The target was a helix-turn-helix transcriptional regulator from an unclassified Symploca.

Target sequence: MNKGAIIQDLREEKGLSRDEVVRRNPYWSYQAWGRLERGERQLAVDEIEEVAIALSISNKELLEKLGLLD

Starting antibody Fv, numbered sequentially along each chain: VH: QVQLVQSGAEVRKPGASVTVSCKTSGYTITTADTVWVRQAPGQGLEWMGVIERNLGYTYFAQKFKGRVTLTRDTSTSTVFMELSSLRSDDTAIYYCARVPHRSLEDEPPGAFDFWGQGTLVTVSS VL: DIVMTQSPLSLPVTPGEAASISCRSSQSLLADKGYTYLDWYLQKPGQSPQLLIYLVSNRFTGVPHRFSGSGSGTEFTLKISRVEAEDVGVYYCMQSLEGYTFGQGTKVEIK

Predicted starting complex, target first:
Amino acid sequence: MNKGAIIQDLREEKGLSRDEVVRRNPYWSYQAWGRLERGERQLAVDEIEEVAIALSISNKELLEKLGLLD
Amino acid sequence: QVQLVQSGAEVRKPGASVTVSCKTSGYTITTADTVWVRQAPGQGLEWMGVIERNLGYTYFAQKFKGRVTLTRDTSTSTVFMELSSLRSDDTAIYYCARVPHRSLEDEPPGAFDFWGQGTLVTVSS
Amino acid sequence: DIVMTQSPLSLPVTPGEAASISCRSSQSLLADKGYTYLDWYLQKPGQSPQLLIYLVSNRFTGVPHRFSGSGSGTEFTLKISRVEAEDVGVYYCMQSLEGYTFGQGTKVEIK
């Protein structure tokens, strides 16, 4: 499963709309977040925290879900 | 105060490339996305692509993928649009525009709130 | 791609009369429980486009109150309550839900 699909699943599990995650972290625009979820945009390592803030989860939980912890 | 000022008109032959610059002022280029829109003579508006404010990631309309490159120079507050493999039907006025990036209720999220003056690119043999 | 369709494409008006422009999207512009990403632009003769209305019904800074937007889902309307000479030009709707797509434009002229 690609990173965007995992991020979408996490957002939906918390019952959050895309507009709500953008309000939580204005690093993201609605359009950029949408591109991220659809796999049309890369996610840089430096942006992990920005996703975690938007979803209100820890960096560790996010990295675990994305399969990036070793 | 917000201004986007574009480079001057260009004439090219088919098969060439062209670069249009968009110099911004009145805001920091990394605080808003920049989009490019074109308008062929007597025709409507057509979105081409966007360069994101954060890390400069780009996203293009399907029609232009592979022919358009967007770059920026944050030190000069300038965005560049390069269109390659030009055809006569690329003759158009090319606009840059700002997409504000604030989540405040009075912000126009996703809208193009300030536009450049336009740059005519003529492609003829 | 989301297709945006405007009607009418040409709208001659008498000054002081109302004008109404329709815009239809090929799919709903309401995503989840969020905003509806539909904007309106005016391009006056010889000028760059300018933002009029964002998120269906919000007037951009400096836009006269005679301009109003409404609609939901796939159908949207821009109204000008009393057209003035300075309102001539081409009006475009645009969606920003997925990529960006303009309608064909509606040319408003004084008759």

All structures and outcomes reported here were computed with a structural model and have not been verified by experiment.

## Mutant 1

Heavy p.Asn54His, heavy p.Leu55Trp and light p.Tyr100Ile together ranked lower than the starting design, which remained the template. Heavy Trp55 gained a hydrogen bond to target Tyr27, but heavy His54 lost the bond to that residue's backbone. The salt bridge from light Asp32 to target Arg11 also disappeared.

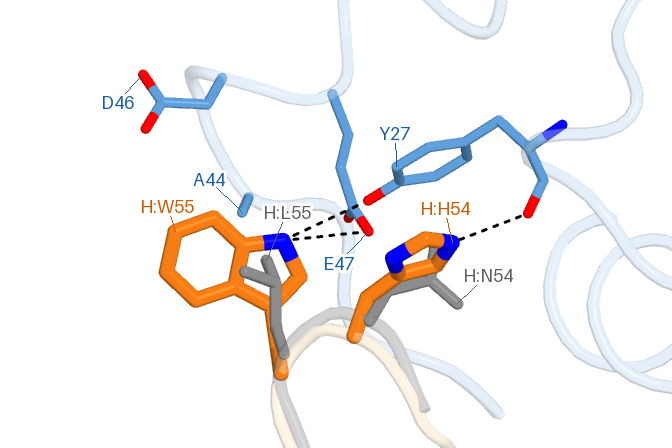
Heavy p.Leu55Trp and p.Asn54His (old side chains gray, new orange) with target Tyr27, Ala44, Asp46 and Glu47 (blue). Only one of the repeated predictions is pictured each time, with dashes for its possible hydrogen bonds; the text counts only contacts that most of the models share.

## Mutant 2

Heavy p.Leu55Arg and p.Arg102Asn were predicted to stabilize the complex and were carried forward. Heavy Leu55 had rested against target Glu47; arginine kept that contact, reached Ala44 and formed a salt bridge with Asp46. Its charge probably suited this acidic helix, although heavy Asn102, which grazed the target, may have contributed.

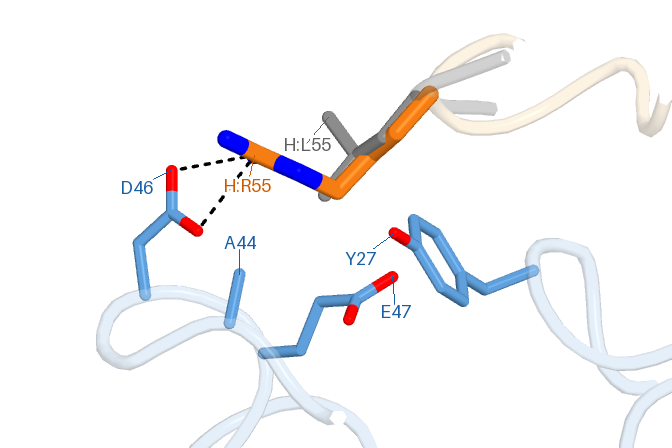
Heavy p.Leu55Arg with target Ala44, Asp46 and Glu47.

## Mutant 3

Combining heavy p.Glu52Leu with light p.Tyr100Trp was predicted to be highly damaging. Heavy Glu52 had formed salt bridges with target Arg35 and Arg41, which leucine cannot make. The mutant could not be placed reliably, so its contacts were unknown.

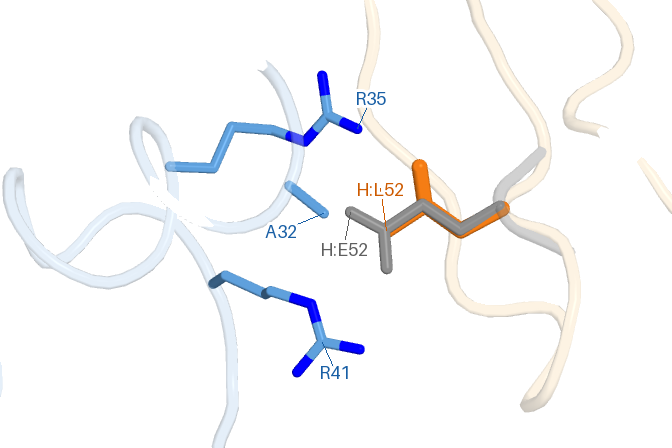
Heavy p.Glu52Leu, overlaid on the template's pose, with target Ala32, Arg35 and Arg41.

## Mutant 4

Heavy p.Tyr59Arg was expected to reduce affinity sharply. The tyrosine had lain against target Arg35 and Arg41. Arginine hydrogen-bonded to target Gln31 but brought a positive charge close to Arg35, a likely source of repulsion.

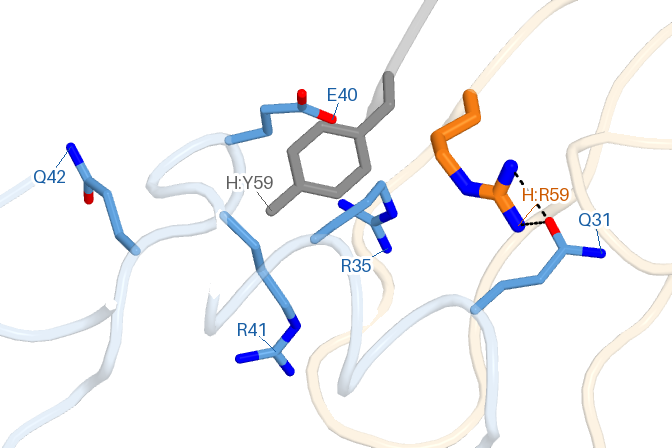
Heavy p.Tyr59Arg with target Gln31, Arg35 and Arg41.

## Mutant 5

With heavy p.Arg55Val, light p.Gly34Ser and light p.Tyr100Leu, the design ranked far lower. Heavy Val55 still touched target Glu47 but lacked the Asp46 salt bridge and Ala44 contact. These losses may have outweighed the closer contact of light Ser34 with target Asp19.

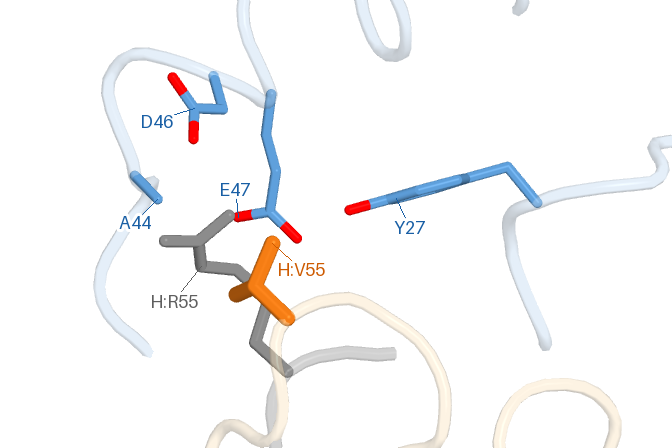
Heavy p.Arg55Val with target Ala44, Asp46 and Glu47.

## Mutant 6

Heavy p.Thr28Asp, heavy p.Glu105Pro and light p.Tyr35Asn were predicted to be harmless but brought no gain, so the template stood. Neither heavy position engaged the target steadily, before or after. Light Asn35 preserved the backbone hydrogen bond to target Asp19 and added a side-chain bond.

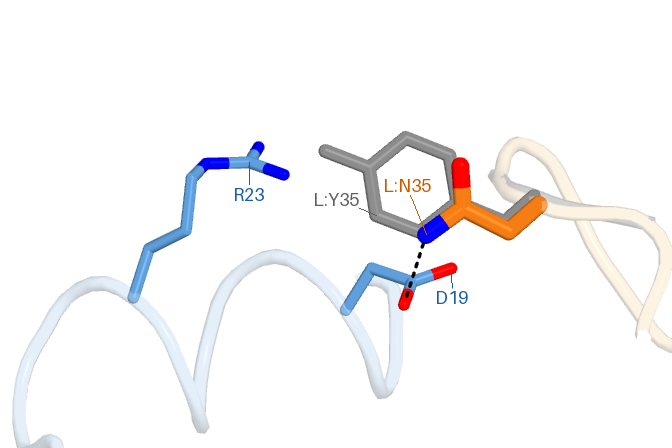
Light p.Tyr35Asn with target Asp19 and Arg23.

## Mutant 7

Heavy p.Tyr57Phe with light p.Ser96Val ranked about level with the template and was not adopted. Heavy Phe57 still lay against target Arg41 and Gln42, and light Val96 still bonded to target Gln31 through its own backbone. Both hydroxyl groups therefore appeared dispensable.

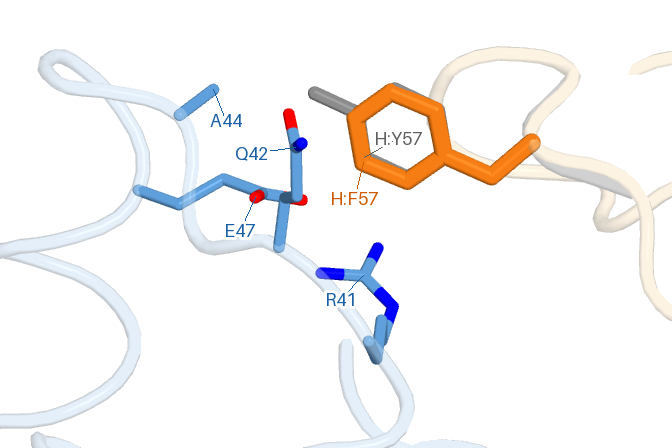
Heavy p.Tyr57Phe with target Arg41 and Gln42.

## Mutant 8

On its own, heavy p.Glu52Asp was predicted to destabilize the complex. Aspartate retained the salt bridge to target Arg41 but lost the bridge to Arg35 and the packing against these arginines. The position apparently needed glutamate's reach as well as its charge.

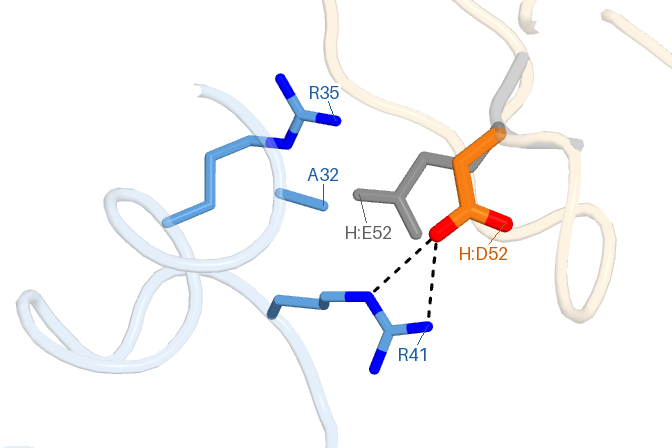
Heavy p.Glu52Asp with target Ala32, Arg35 and Arg41.

## Mutant 9

The pairing of heavy p.Tyr57Gln and light p.Lys33Thr was predicted to be very harmful. In the template, heavy Tyr57 contacted target Arg41 and Gln42, whereas light Lys33 had no lasting partner. Loss of the aromatic ring was a plausible cause, but no dependable binding geometry emerged to support this.

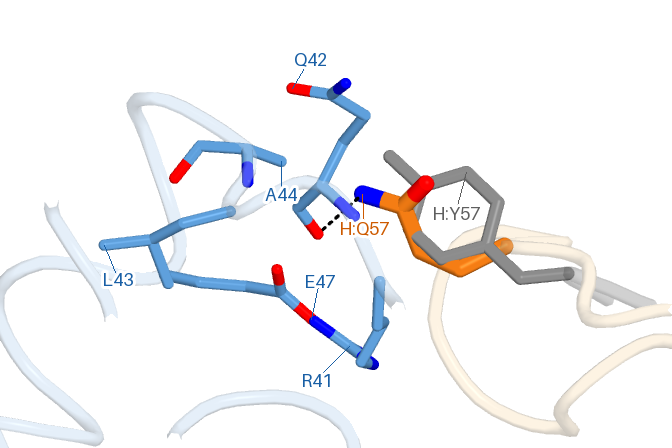
Heavy p.Tyr57Gln with target Arg41, Gln42 and Leu43.

## Mutant 10

Light p.Tyr35Ile ranked far lower than the template. Isoleucine still touched target Asp19, but its backbone no longer hydrogen-bonded to that residue. Since asparagine had preserved the bond, the β-branched side chain may have disturbed the loop's geometry.

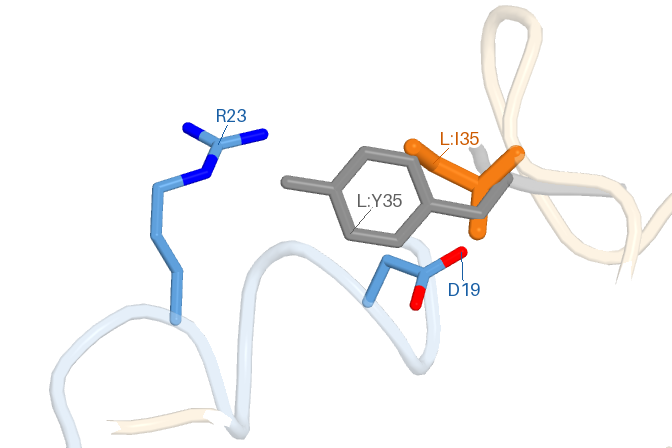
Light p.Tyr35Ile with target Asp19 and Arg23.

## Mutant 11

Heavy p.Arg53Lys was expected to enhance affinity, and this mutant became the template. Lysine kept the hydrogen bonds to the backbone of target Pro26 and Tyr27 while giving up packing against Tyr27. The contacts did not explain the gain.

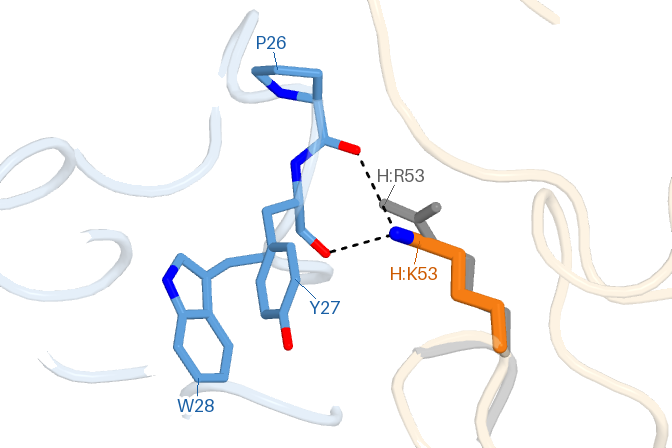
Heavy p.Arg53Lys with target Pro26, Tyr27 and Trp28.

## Mutant 12

Together, heavy p.Asp33Gly, heavy p.Arg55Met and light p.Gly34Asp were predicted to destabilize the complex severely. Heavy Met55 lost the salt bridge to target Asp46. Light Asp34 gained bonds to target Ser17 and Arg23 but sat near the similarly charged Asp19. Either the lost bridge or this repulsion could have contributed.

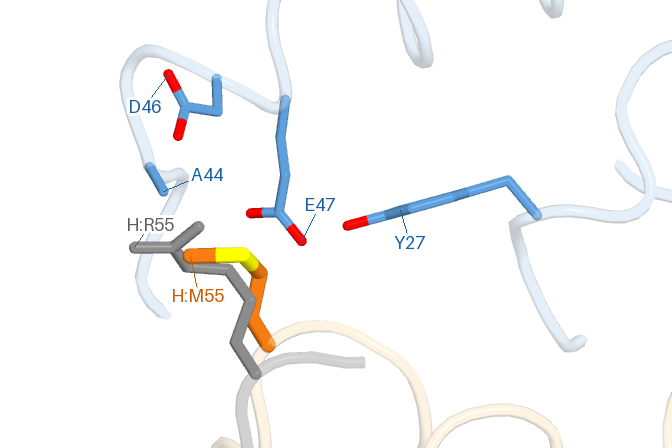
Heavy p.Arg55Met with target Ala44, Asp46 and Glu47.

## Mutant 13

The mutation heavy p.Glu52Tyr was predicted to be severely damaging. No trustworthy arrangement of the complex was obtained. A bulky, neutral ring presumably could not replace glutamate's charge pairing with target Arg35 and Arg41.

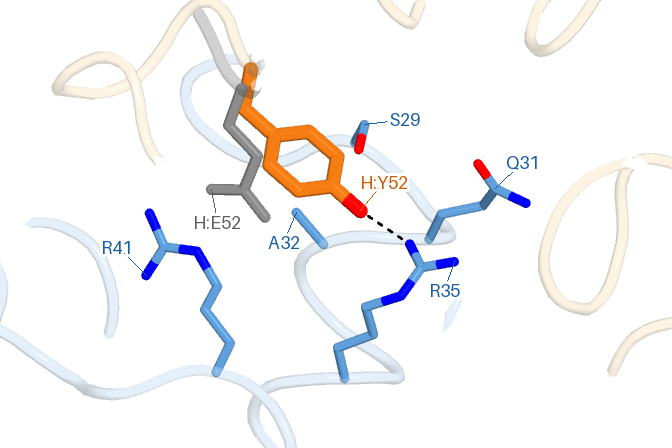
Heavy p.Glu52Tyr with target Ala32, Arg35 and Arg41.

## Mutant 14

Heavy p.Tyr59Asn and p.Ser103Asp were predicted to be tolerated, without displacing the template. Heavy Asn59 stayed against target Arg35 and exchanged contact with Arg41 for a hydrogen bond to the Glu40 backbone. Heavy Asp103 made closer contact with target Arg24. A ring at heavy position 59 thus seemed unnecessary in this combination.

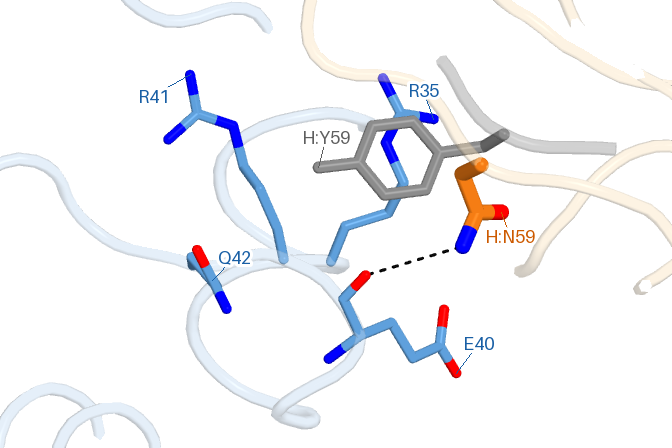
Heavy p.Tyr59Asn with target Arg35, Glu40 and Arg41.

## Mutant 15

Heavy p.Gly110Glu, light p.Tyr37Arg and light p.Gly99Asp were predicted to be advantageous, and all entered the template. Where glycine had only brushed the target, heavy Glu110 lay against target Tyr30 and Gln31 and hydrogen-bonded to their backbone. Light Arg37 replaced a hydrogen bond to target Asp19 with a salt bridge. Light Asp99 gained a backbone bond to target Gln31 and a salt bridge to Arg35, despite approaching the acidic Glu40. Better polar complementarity probably helped, but no mutation was tested alone.

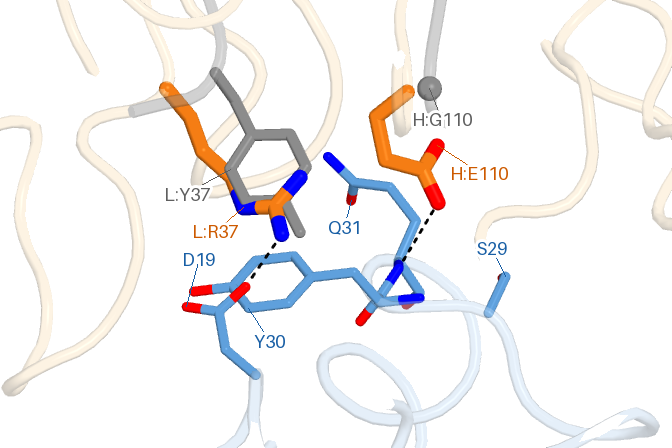
Light p.Tyr37Arg and heavy p.Gly110Glu with target Asp19, Tyr30 and Gln31.

## Mutant 16

The mutant carrying heavy p.Ser103Ala, heavy p.Glu110Asp and light p.Arg37Tyr ranked lower. Heavy Asp110 seemed too short to bond to the backbone of target Tyr30 and Gln31. Light Tyr37 offered target Asp19 a hydrogen bond in place of the salt bridge, and heavy Ala103 lost contact with target Pro26.

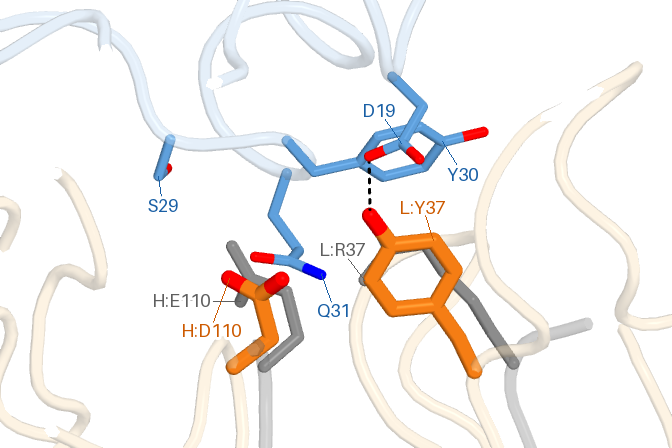
Heavy p.Glu110Asp and light p.Arg37Tyr with target Asp19, Tyr30 and Gln31.

## Mutant 17

Heavy p.Lys53Ile with light p.Lys33Ser was expected to reduce affinity greatly. Heavy Ile53 lost the hydrogen bond to the backbone of target Tyr27. In this template, light Lys33 reached target Gly15 and Ser17 and formed a salt bridge with Glu20, whereas serine engaged only Asp19. The loss of either lysine could have been responsible.

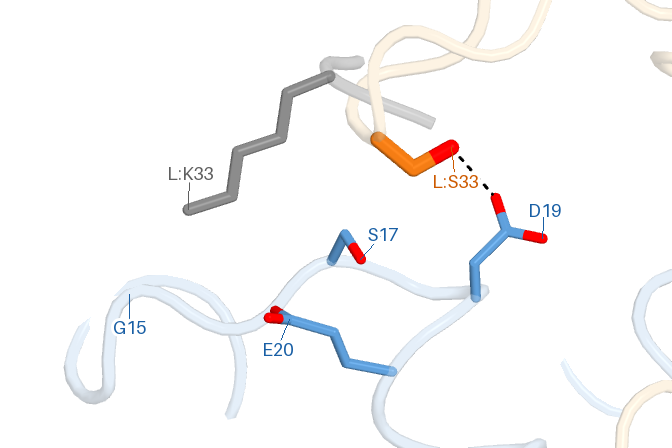
Light p.Lys33Ser with target Gly15, Ser17, Asp19 and Glu20.

## Mutant 18

Heavy p.Ser103Tyr, light p.Tyr35Phe and light p.Arg37Tyr were jointly predicted to be harmful. Heavy Tyr103 lost serine's contacts with target Arg24 and Pro26. Light Phe35 kept its backbone bond to target Asp19, but light Tyr37 again lacked the salt bridge, consistent with a preference for arginine there.

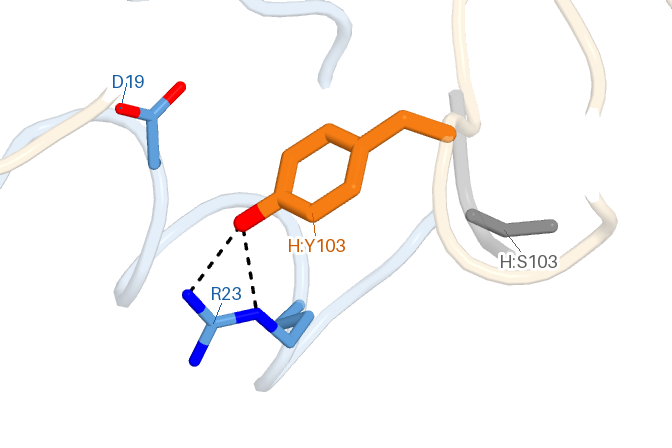
Heavy p.Ser103Tyr, with the template overlaid on the mutant's pose, beside target Asp19 and Arg23.

## Final design

Mutant 15 was the best design and ranked far higher than the start. It carried heavy p.Arg53Lys, p.Leu55Arg, p.Arg102Asn and p.Gly110Glu, with light p.Tyr37Arg and p.Gly99Asp.

Final sequence: VH: QVQLVQSGAEVRKPGASVTVSCKTSGYTITTADTVWVRQAPGQGLEWMGVIEKNRGYTYFAQKFKGRVTLTRDTSTSTVFMELSSLRSDDTAIYYCARVPHNSLEDEPPEAFDFWGQGTLVTVSS VL: DIVMTQSPLSLPVTPGEAASISCRSSQSLLADKGYTRLDWYLQKPGQSPQLLIYLVSNRFTGVPHRFSGSGSGTEFTLKISRVEAEDVGVYYCMQSLEDYTFGQGTKVEIK

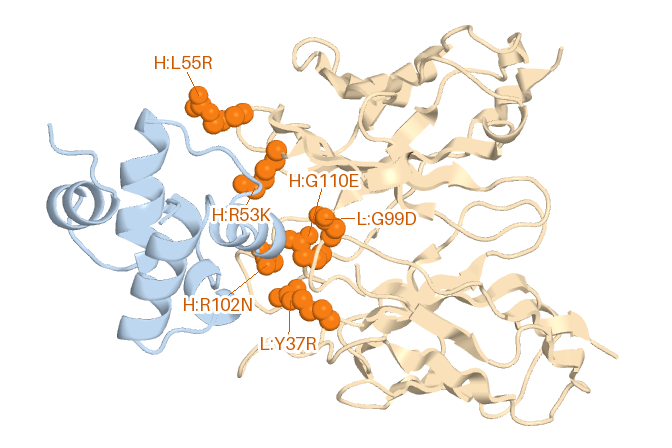
The final complex, with the target pale blue, the binder pale orange and side chains changed from the start as orange spheres.

## What the target favored

The predictions favored complementary charges with sufficient reach. On the heavy chain, these were Glu52 against target Arg35 and Arg41, and Arg55 against target Asp46. On the light chain, Arg37, Lys33 and Asp99 paired with target Asp19, Glu20 and Arg35, respectively. Of these positions, only heavy 52 was tested in isolation.

Backbone hydrogen bonds and packing supported these pairs. The favored design had heavy Lys53 and Asn54 bonded to the backbone of target Tyr27, and heavy Glu110 to that of target Tyr30 and Gln31. Light position 35 appeared to need a residue that preserved its backbone bond to target Asp19. Beside the target's arginines, the predictions favored an aromatic ring at heavy position 57 and a neutral tyrosine or asparagine at heavy position 59.

They argued against shortening or neutralizing heavy Glu52, a positive charge at heavy position 59, and isoleucine at light position 35. With less certainty, because the mutations came in groups, they also disfavored hydrophobic replacements at heavy positions 53 and 55, a shorter acid at heavy position 110, and an acid at light position 34 beside target Asp19.